The starting design was a nanobody set against a mostly loop-built surface of a bacterial polymer-forming cytoskeletal protein.

Target sequence: MPKKTVVGEFEGNKFVLENTWLSGAKLFHGGELVASNSEQFALDKNKAIMSAKVMIGEVERLVEVFAYAIFTVKLQIRIDGKKIAGDKL

Starting nanobody: QVQLVESGGGLVQAGGSLRLSCAASGSIDIIIFQGWYRQAPGKQRELVATINYKGETEYADSVKGRFTISRDNAKNTVYLQMNSLKPEDTAVYYCRHLILVGSKPDVYWGQGTQVTVSS

Computed backbone of the complex, before any changes:
Amino acid sequence: MPKKTVVGEFEGNKFVLENTWLSGAKLFHGGELVASNSEQFALDKNKAIMSAKVMIGEVERLVEVFAYAIFTVKLQIRIDGKKIAGDKL
Amino acid sequence: QVQLVESGGGLVQAGGSLRLSCAASGSIDIIIFQGWYRQAPGKQRELVATINYKGETEYADSVKGRFTISRDNAKNTVYLQMNSLKPEDTAVYYCRHLILVGSKPDVYWGQGTQVTVSS
């Protein structure tokens, strides 16, 4: 399967979430890899598959990725608990 | 309940072939995803080959052109045909499937089968 990409922005900061079946998920902040998860499945849509603390401006924020990957891959980026980009899970 | 059982492993000379089988038994509604993984001593487990419910396949670069995943849906069995084997393919091979039983999807593992490729 081809790469799935979710792009989000928050207060001028760009987040790119990329997923492939073989390599799993990778989260980039400003072009730098900040988190990854090589798992193929995600059965619990209420549990983050990865997270990172990043500086946005002068504020440290929690960036989390949620997924529900069974028949298809659904992916969502949240900052401080709020969805900023991706699928409805 | 659902069990996955691998077979077909063994000792083989470099350049040889083996066919692994993974038979699923129990109460199964849908096998959503079927995968072969391997773990060599001292290394992390890696995904080798997959086939999804639509029949679409993916392979790790290290095995493309040498390994073929296939299945027999009537027998709930997935196969890994391994040709042109190299010592680097030595590992315990596991099947790992995502299976729907009733309305609940869950992940199932086999116990593994040893493949040893000698020079």

Numbering runs sequentially along each chain, not by an antibody scheme. All structures and effects on binding here are a model's predictions, and none was measured.

The nanobody's Phe33, Arg96, Leu98 and Val107 gathered around target Phe41, with Arg96 also forming a salt bridge to target Glu39. Binder Ile32, Tyr53, Leu98 and Pro105 covered the target's Ile70 and Phe71. From the framework, Tyr37 hydrogen-bonded to target Gln40 and Leu47 rested against target Leu22 and Gln40. Each mutant was compared with the parent sequence, the best design up to that point.

## Mutant 1: I32H+Y53Q+E58D+R96L

In the parent sequence, Ile32 touched target Ile70 and Phe71, Tyr53 touched Phe71, Glu58 lay against Met1 and Leu22, and Arg96 met Glu39 and Phe41. The mutant ranked far worse, and the model could not place it reliably. Losing the salt bridge while making two hydrophobic contacts more polar may have been too much, though no single mutation can be blamed.

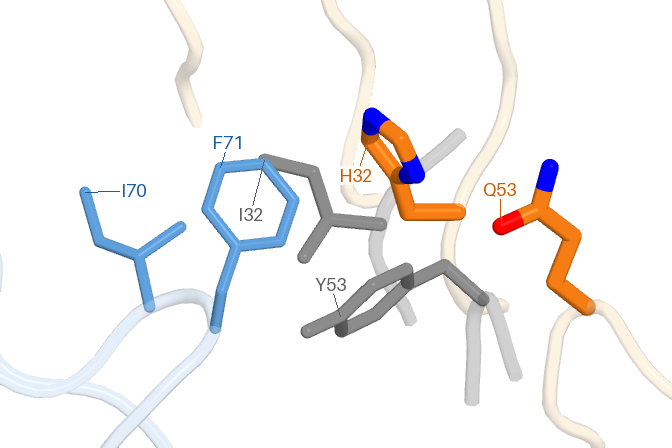
I32H and Y53Q beside target Ile70 and Phe71, with old side chains gray, new ones orange and target residues blue. Throughout, dashed lines are the polar contacts of just the one model drawn; only those that persist from model to model count as bonds in the text.

## Mutant 2: F33R+E56I+Y59Q+D106N

Binder Phe33 sat against target Phe41, while Glu56, Tyr59 and Asp106 only grazed the target's Met1, Leu22 and Leu43, respectively. Predicted affinity rose, and all four mutations entered the parent sequence.

Arg33 reached target Trp21 and Gln40 as well as Phe41, and binder Thr50 gained a hydrogen bond to Gln40. Gln59 still brushed target Leu22, while Ile56 and Asn106 made no lasting contact. Arginine's long chain and flat, charged tip suit aromatic neighbors, but removing two negative charges could also have helped.

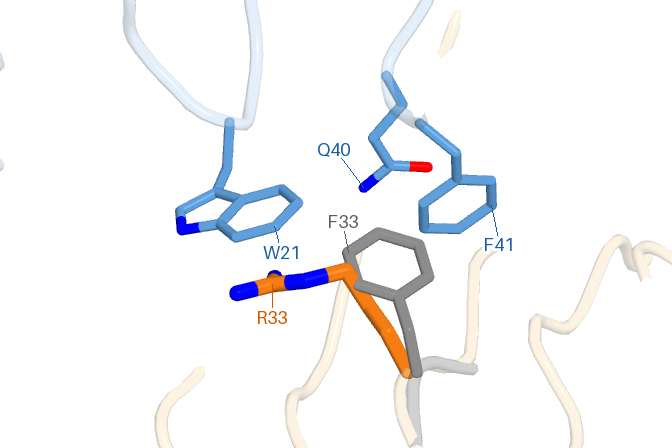
F33R with target Trp21, Gln40 and Phe41.

## Mutant 3: L98W

Leu98 in CDR3 nestled among target Phe41, Leu43 and Ile70. With tryptophan there, computed binding went down sharply and no dependable pose emerged. The large, rigid indole probably did not fit a space that leucine already filled.

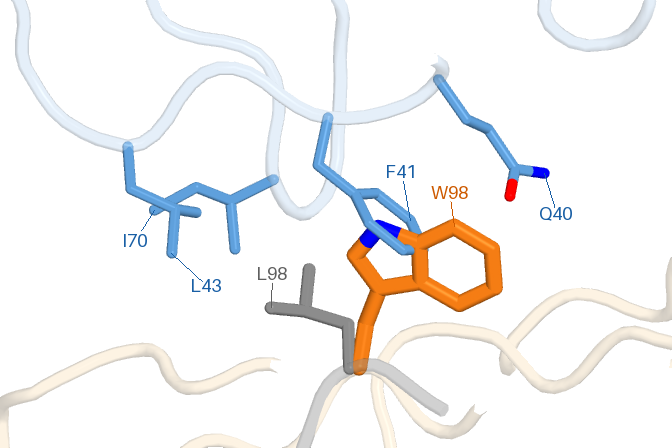
L98W laid onto the parent sequence's pose, with target Gln40, Phe41, Leu43 and Ile70.

## Mutant 4: T50S

Thr50 in CDR2 was hydrogen-bonded to target Gln40. The serine mutant was inferior by the score. Ser50 kept a hydroxyl but held no consistent contact with the target, suggesting that threonine's methyl group helped orient the side chain or fill the space around it.

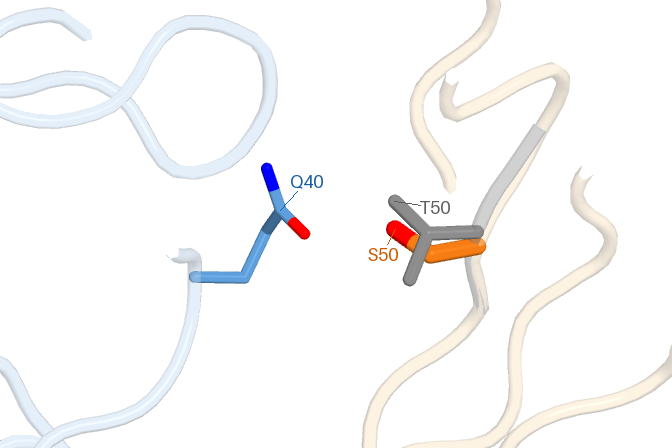
T50S next to target Gln40.

## Mutant 5: Y53F+Q59Y+P105V+N106D

Binder Tyr53 leaned on target Phe71 and Pro105 on target Ile70. Gln59 skimmed target Leu22, and Asn106 had no stable partner. This combination ranked much worse, leaving the binding mode uncertain. Two of the mutations merely restored starting residues. Losing the tyrosine hydroxyl or proline's constraint on CDR3 may have mattered, but the effects could not be separated.

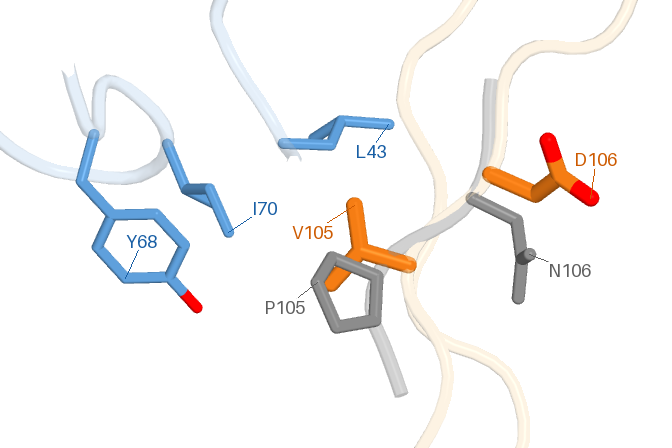
P105V and N106D near target Leu43, Tyr68 and Ile70.

## Mutant 6: I32F+T50D+Y53W+N106Q

Binder Ile32 and Tyr53 shared the target's Ile70–Phe71 patch, Thr50 bonded to target Gln40, and Asn106 stood free of the target. Predicted affinity fell steeply, and the model found no convincing complex. Two enlarged side chains may have crowded the same patch, and Asp50 would have brought a charge into the interface.

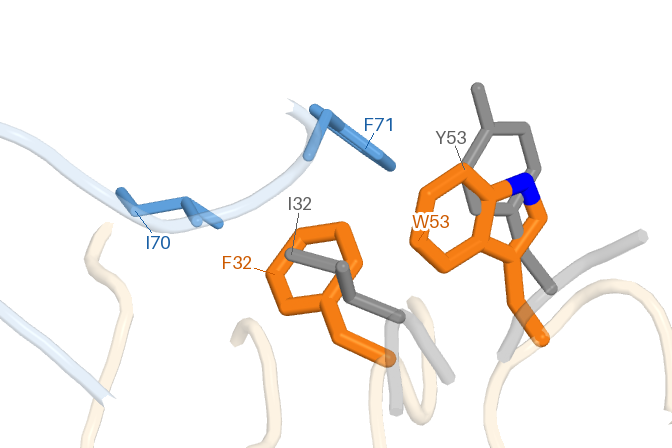
I32F and Y53W with target Ile70 and Phe71.

## Mutant 7: I32T+R33D+L98F+P105L

Binder Ile32, Leu98 and Pro105 all touched target Ile70, with Ile32 also reaching Phe71 and Leu98 reaching Phe41 and Leu43. Binder Arg33 spanned target Trp21, Gln40 and Phe41. The mutant was far inferior by the score and had no trustworthy pose. Charge reversal at 33 and extra bulk at 98 were plausible causes, though neither was isolated.

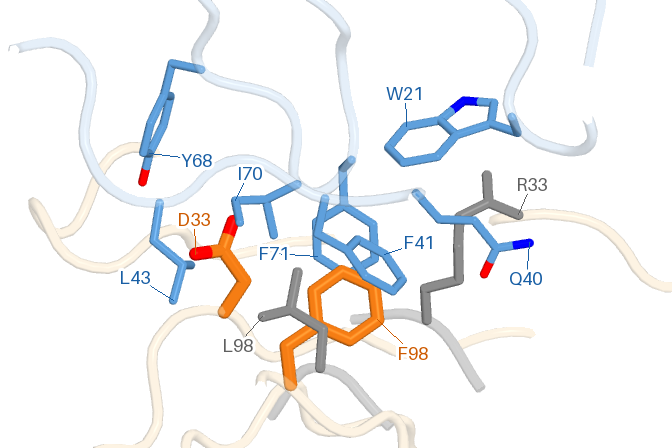
L98F and R33D among target Trp21, Gln40, Phe41, Leu43, Tyr68, Ile70 and Phe71.

## Mutant 8: R33F+Q34M+P105Y+N106D

Binder Arg33 lay across target Trp21, Gln40 and Phe41, and Pro105 met target Ile70. Neither Gln34 nor Asn106 held a contact with the target. Computed binding dropped heavily, with no well-defined placement. Phe33 and Asp106 had both been compatible with the starting pose, so suspicion fell more on the bulky Tyr105 or on Met34.

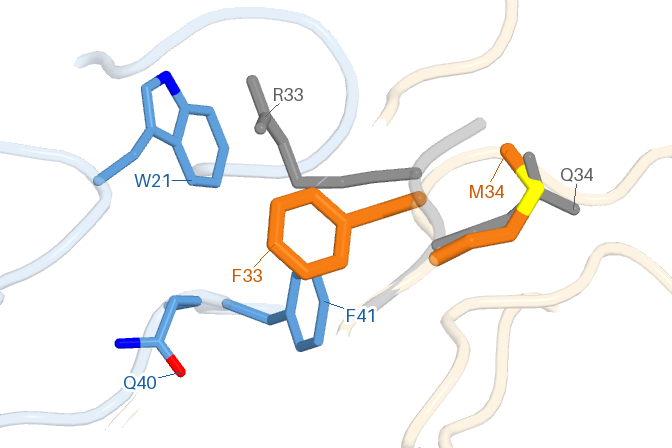
R33F and Q34M by target Trp21, Gln40 and Phe41.

## Mutant 9: E58V

Glu58 in CDR2 now touched only target Met1. The valine mutant ranked better and became the parent sequence.

Val58 packed against target Pro2, Trp21 and Leu22, a nonpolar cluster that likely suited a small hydrocarbon side chain more than a carboxylate. Elsewhere, binder Ile30 gained contact with target Phe71, and Tyr37 with Gln40. Binder Thr50 traded its hydrogen bond to Gln40 for packing on target Trp21, so that bond was apparently dispensable.

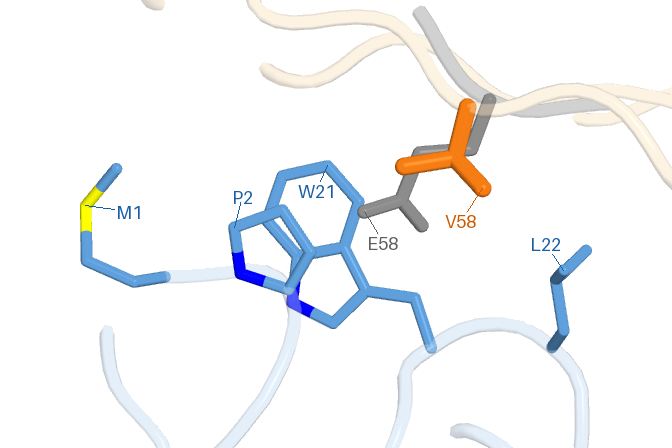
E58V with target Met1, Pro2, Trp21 and Leu22.

## Mutant 10: I32L+N52Y+I56P+V107D

By this point, binder Asn52 touched target Trp21, and Ile56 touched both Pro2 and Trp21. Binder Ile32 remained on target Ile70 and Phe71, and Val107 on Phe41. Predicted affinity fell a long way, and the pose became unreliable. An aspartate against the target's Phe41 ring looked unfavorable, but tyrosine and proline could equally have distorted CDR2.

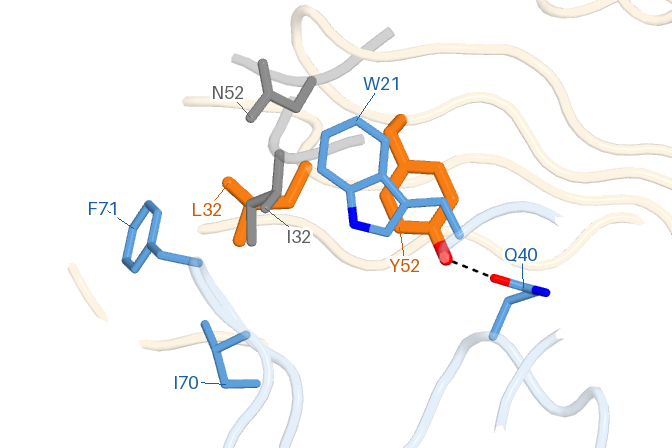
I32L and N52Y near target Trp21, Gln40, Ile70 and Phe71.

## Mutant 11: I32V+R33M+P105L+V107I

Binder Ile32 contacted target Ile70 and Phe71, Arg33 contacted Trp21 and Phe41, Pro105 contacted Ile70, and Val107 contacted Phe41. The mutant ranked far worse and could not be positioned with confidence. All four replacements were hydrophobic, which suggested that shape, or arginine's charged tip, mattered beyond simple greasiness.

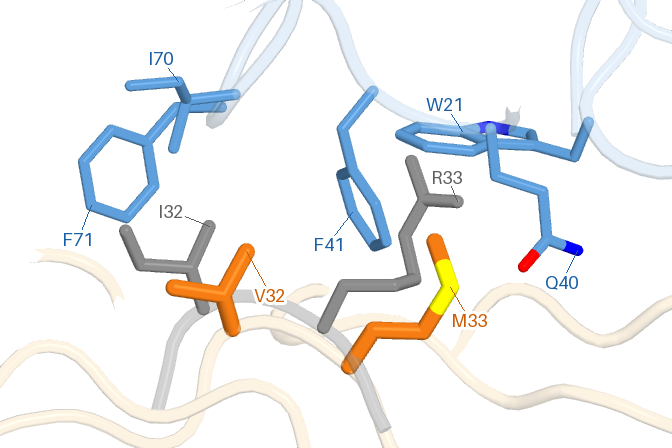
I32V and R33M with target Trp21, Gln40, Phe41, Ile70 and Phe71.

## Mutant 12: L98W

This mutation was tried again in the parent sequence that now carried Val58, where Leu98 still sat among target Phe41, Leu43 and Ile70. Computed binding again plunged, without a credible pose. The same result in two backgrounds strengthened the inference that this site had little room to spare.

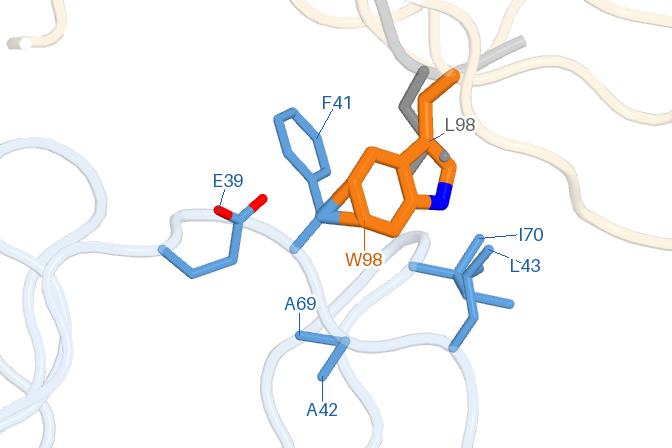
L98W amid target Glu39, Phe41, Ala42, Leu43, Ala69 and Ile70.

## Mutant 13: I32T

Ile32 in CDR1 made purely nonpolar contact with target Ile70 and Phe71. Threonine proved superior by the score and was carried forward.

Thr32 kept both contacts and added a hydrogen bond to the backbone of target Ile70, while binder Leu100 came to rest on target Phe71. Threonine is branched like isoleucine, so it probably preserved the fit while giving a backbone polar group a partner. Its presence in mutant 7 showed how a useful mutation can be hidden by its companions.

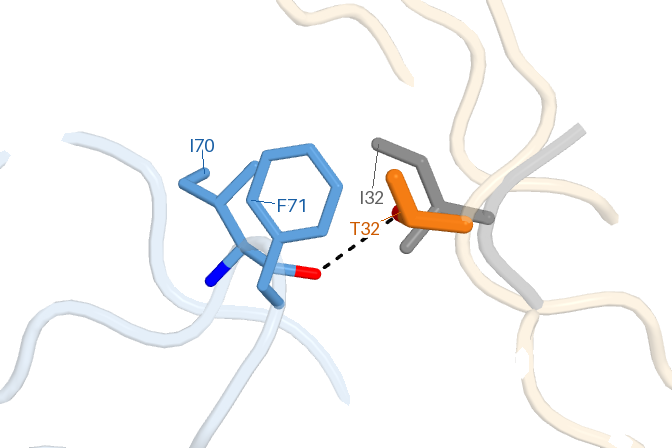
I32T beside target Ile70 and Phe71.

## Mutant 14: I56K

Ile56 in CDR2 lay against target Pro2 and Trp21. Lysine lowered predicted affinity by a wide margin. Lys56 still touched Trp21 but lost Pro2, and a flexible, charged chain was presumably a poor cover for this nonpolar surface. Position 56 had made no lasting contact when isoleucine first arrived, yet it now appeared important.

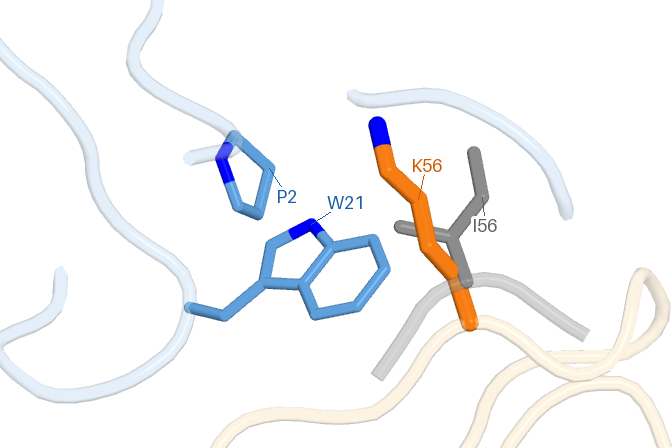
I56K with target Pro2 and Trp21.

## Mutant 15: T32L

Binder Thr32 packed on target Ile70 and Phe71 and bonded to the Ile70 backbone. With leucine in its place, the design ranked worse.

Leu32 retained the packing but could not make the hydrogen bond. CDR3 shifted too: Leu98 lost target Ile70 and Leu100 lost target Phe71, although Pro105 gained target Leu43. The small polar residue seemed to help the neighboring loop settle as well.

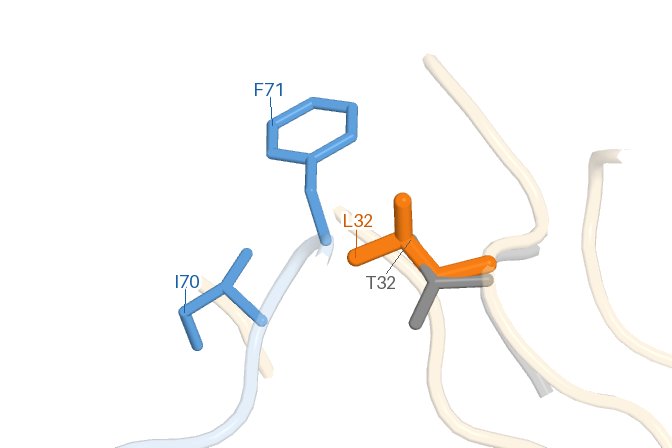
T32L against target Ile70 and Phe71.

## Mutant 16: R33N

Arg33 in CDR1 bridged target Trp21 and Phe41. Computed binding went down substantially with asparagine.

The shorter Asn33 reached only Phe41. Binder Thr32 also lost its hydrogen bond to target Ile70, Tyr37 its packing on Gln40, and Thr50 its contact with Trp21. Arginine's reach across both rings likely steadied much of the interface.

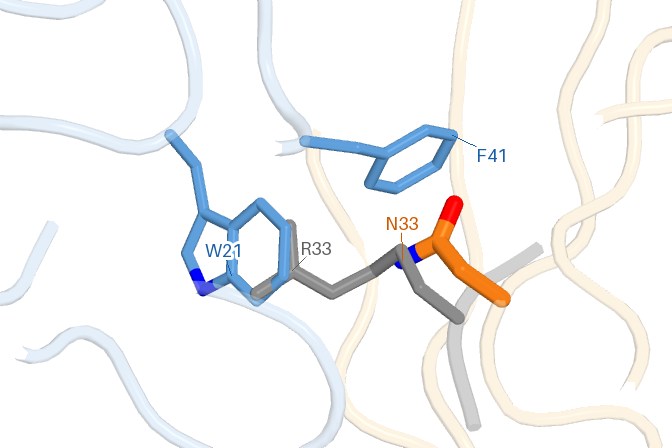
R33N with target Trp21 and Phe41.

## The best design and what the target wants

The best design was mutant 13, which carried I32T+F33R+E56I+E58V+Y59Q+D106N. It ranked far better than the start, and its interface was predicted with confidence.

Final nanobody: QVQLVESGGGLVQAGGSLRLSCAASGSIDIITRQGWYRQAPGKQRELVATINYKGITVQADSVKGRFTISRDNAKNTVYLQMNSLKPEDTAVYYCRHLILVGSKPNVYWGQGTQVTVSS

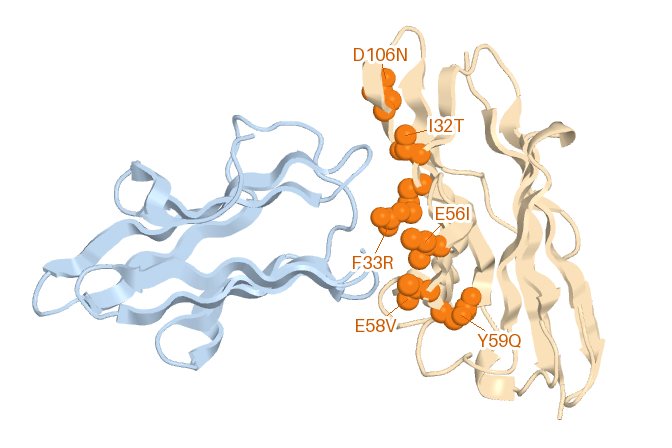
The whole final complex, with the target pale blue, the binder pale orange and side chains that differ from the start as orange spheres.

The predictions favored close-fitting cover for three hydrophobic patches. At the target's Pro2, Trp21 and Leu22, they favored branched nonpolar residues at binder positions 56 and 58, supported by Thr50 and Asn52. Around target Phe41, they favored a long arginine at 33 that also reached Trp21, and leucine at 98. At target Ile70 and Phe71, they favored threonine at 32, which both packed and bonded to the backbone.

Binder Arg96 with its salt bridge to target Glu39, Tyr37 with its hydrogen bond to Gln40, and the packing residues Ile30, Leu47, Tyr53, Leu100, Pro105 and Val107 completed the interface. None was mutated alone, so their individual worth remained unknown, though every mutant that replaced Pro105 or Tyr53 fared badly.

The predictions argued against tryptophan at 98, lysine at 56, glutamate at 58, leucine at 32, and shortening Arg33 to asparagine or Thr50 to serine. On this surface, they favored side chains of the right size and reach, with polar groups placed where the target offered a partner.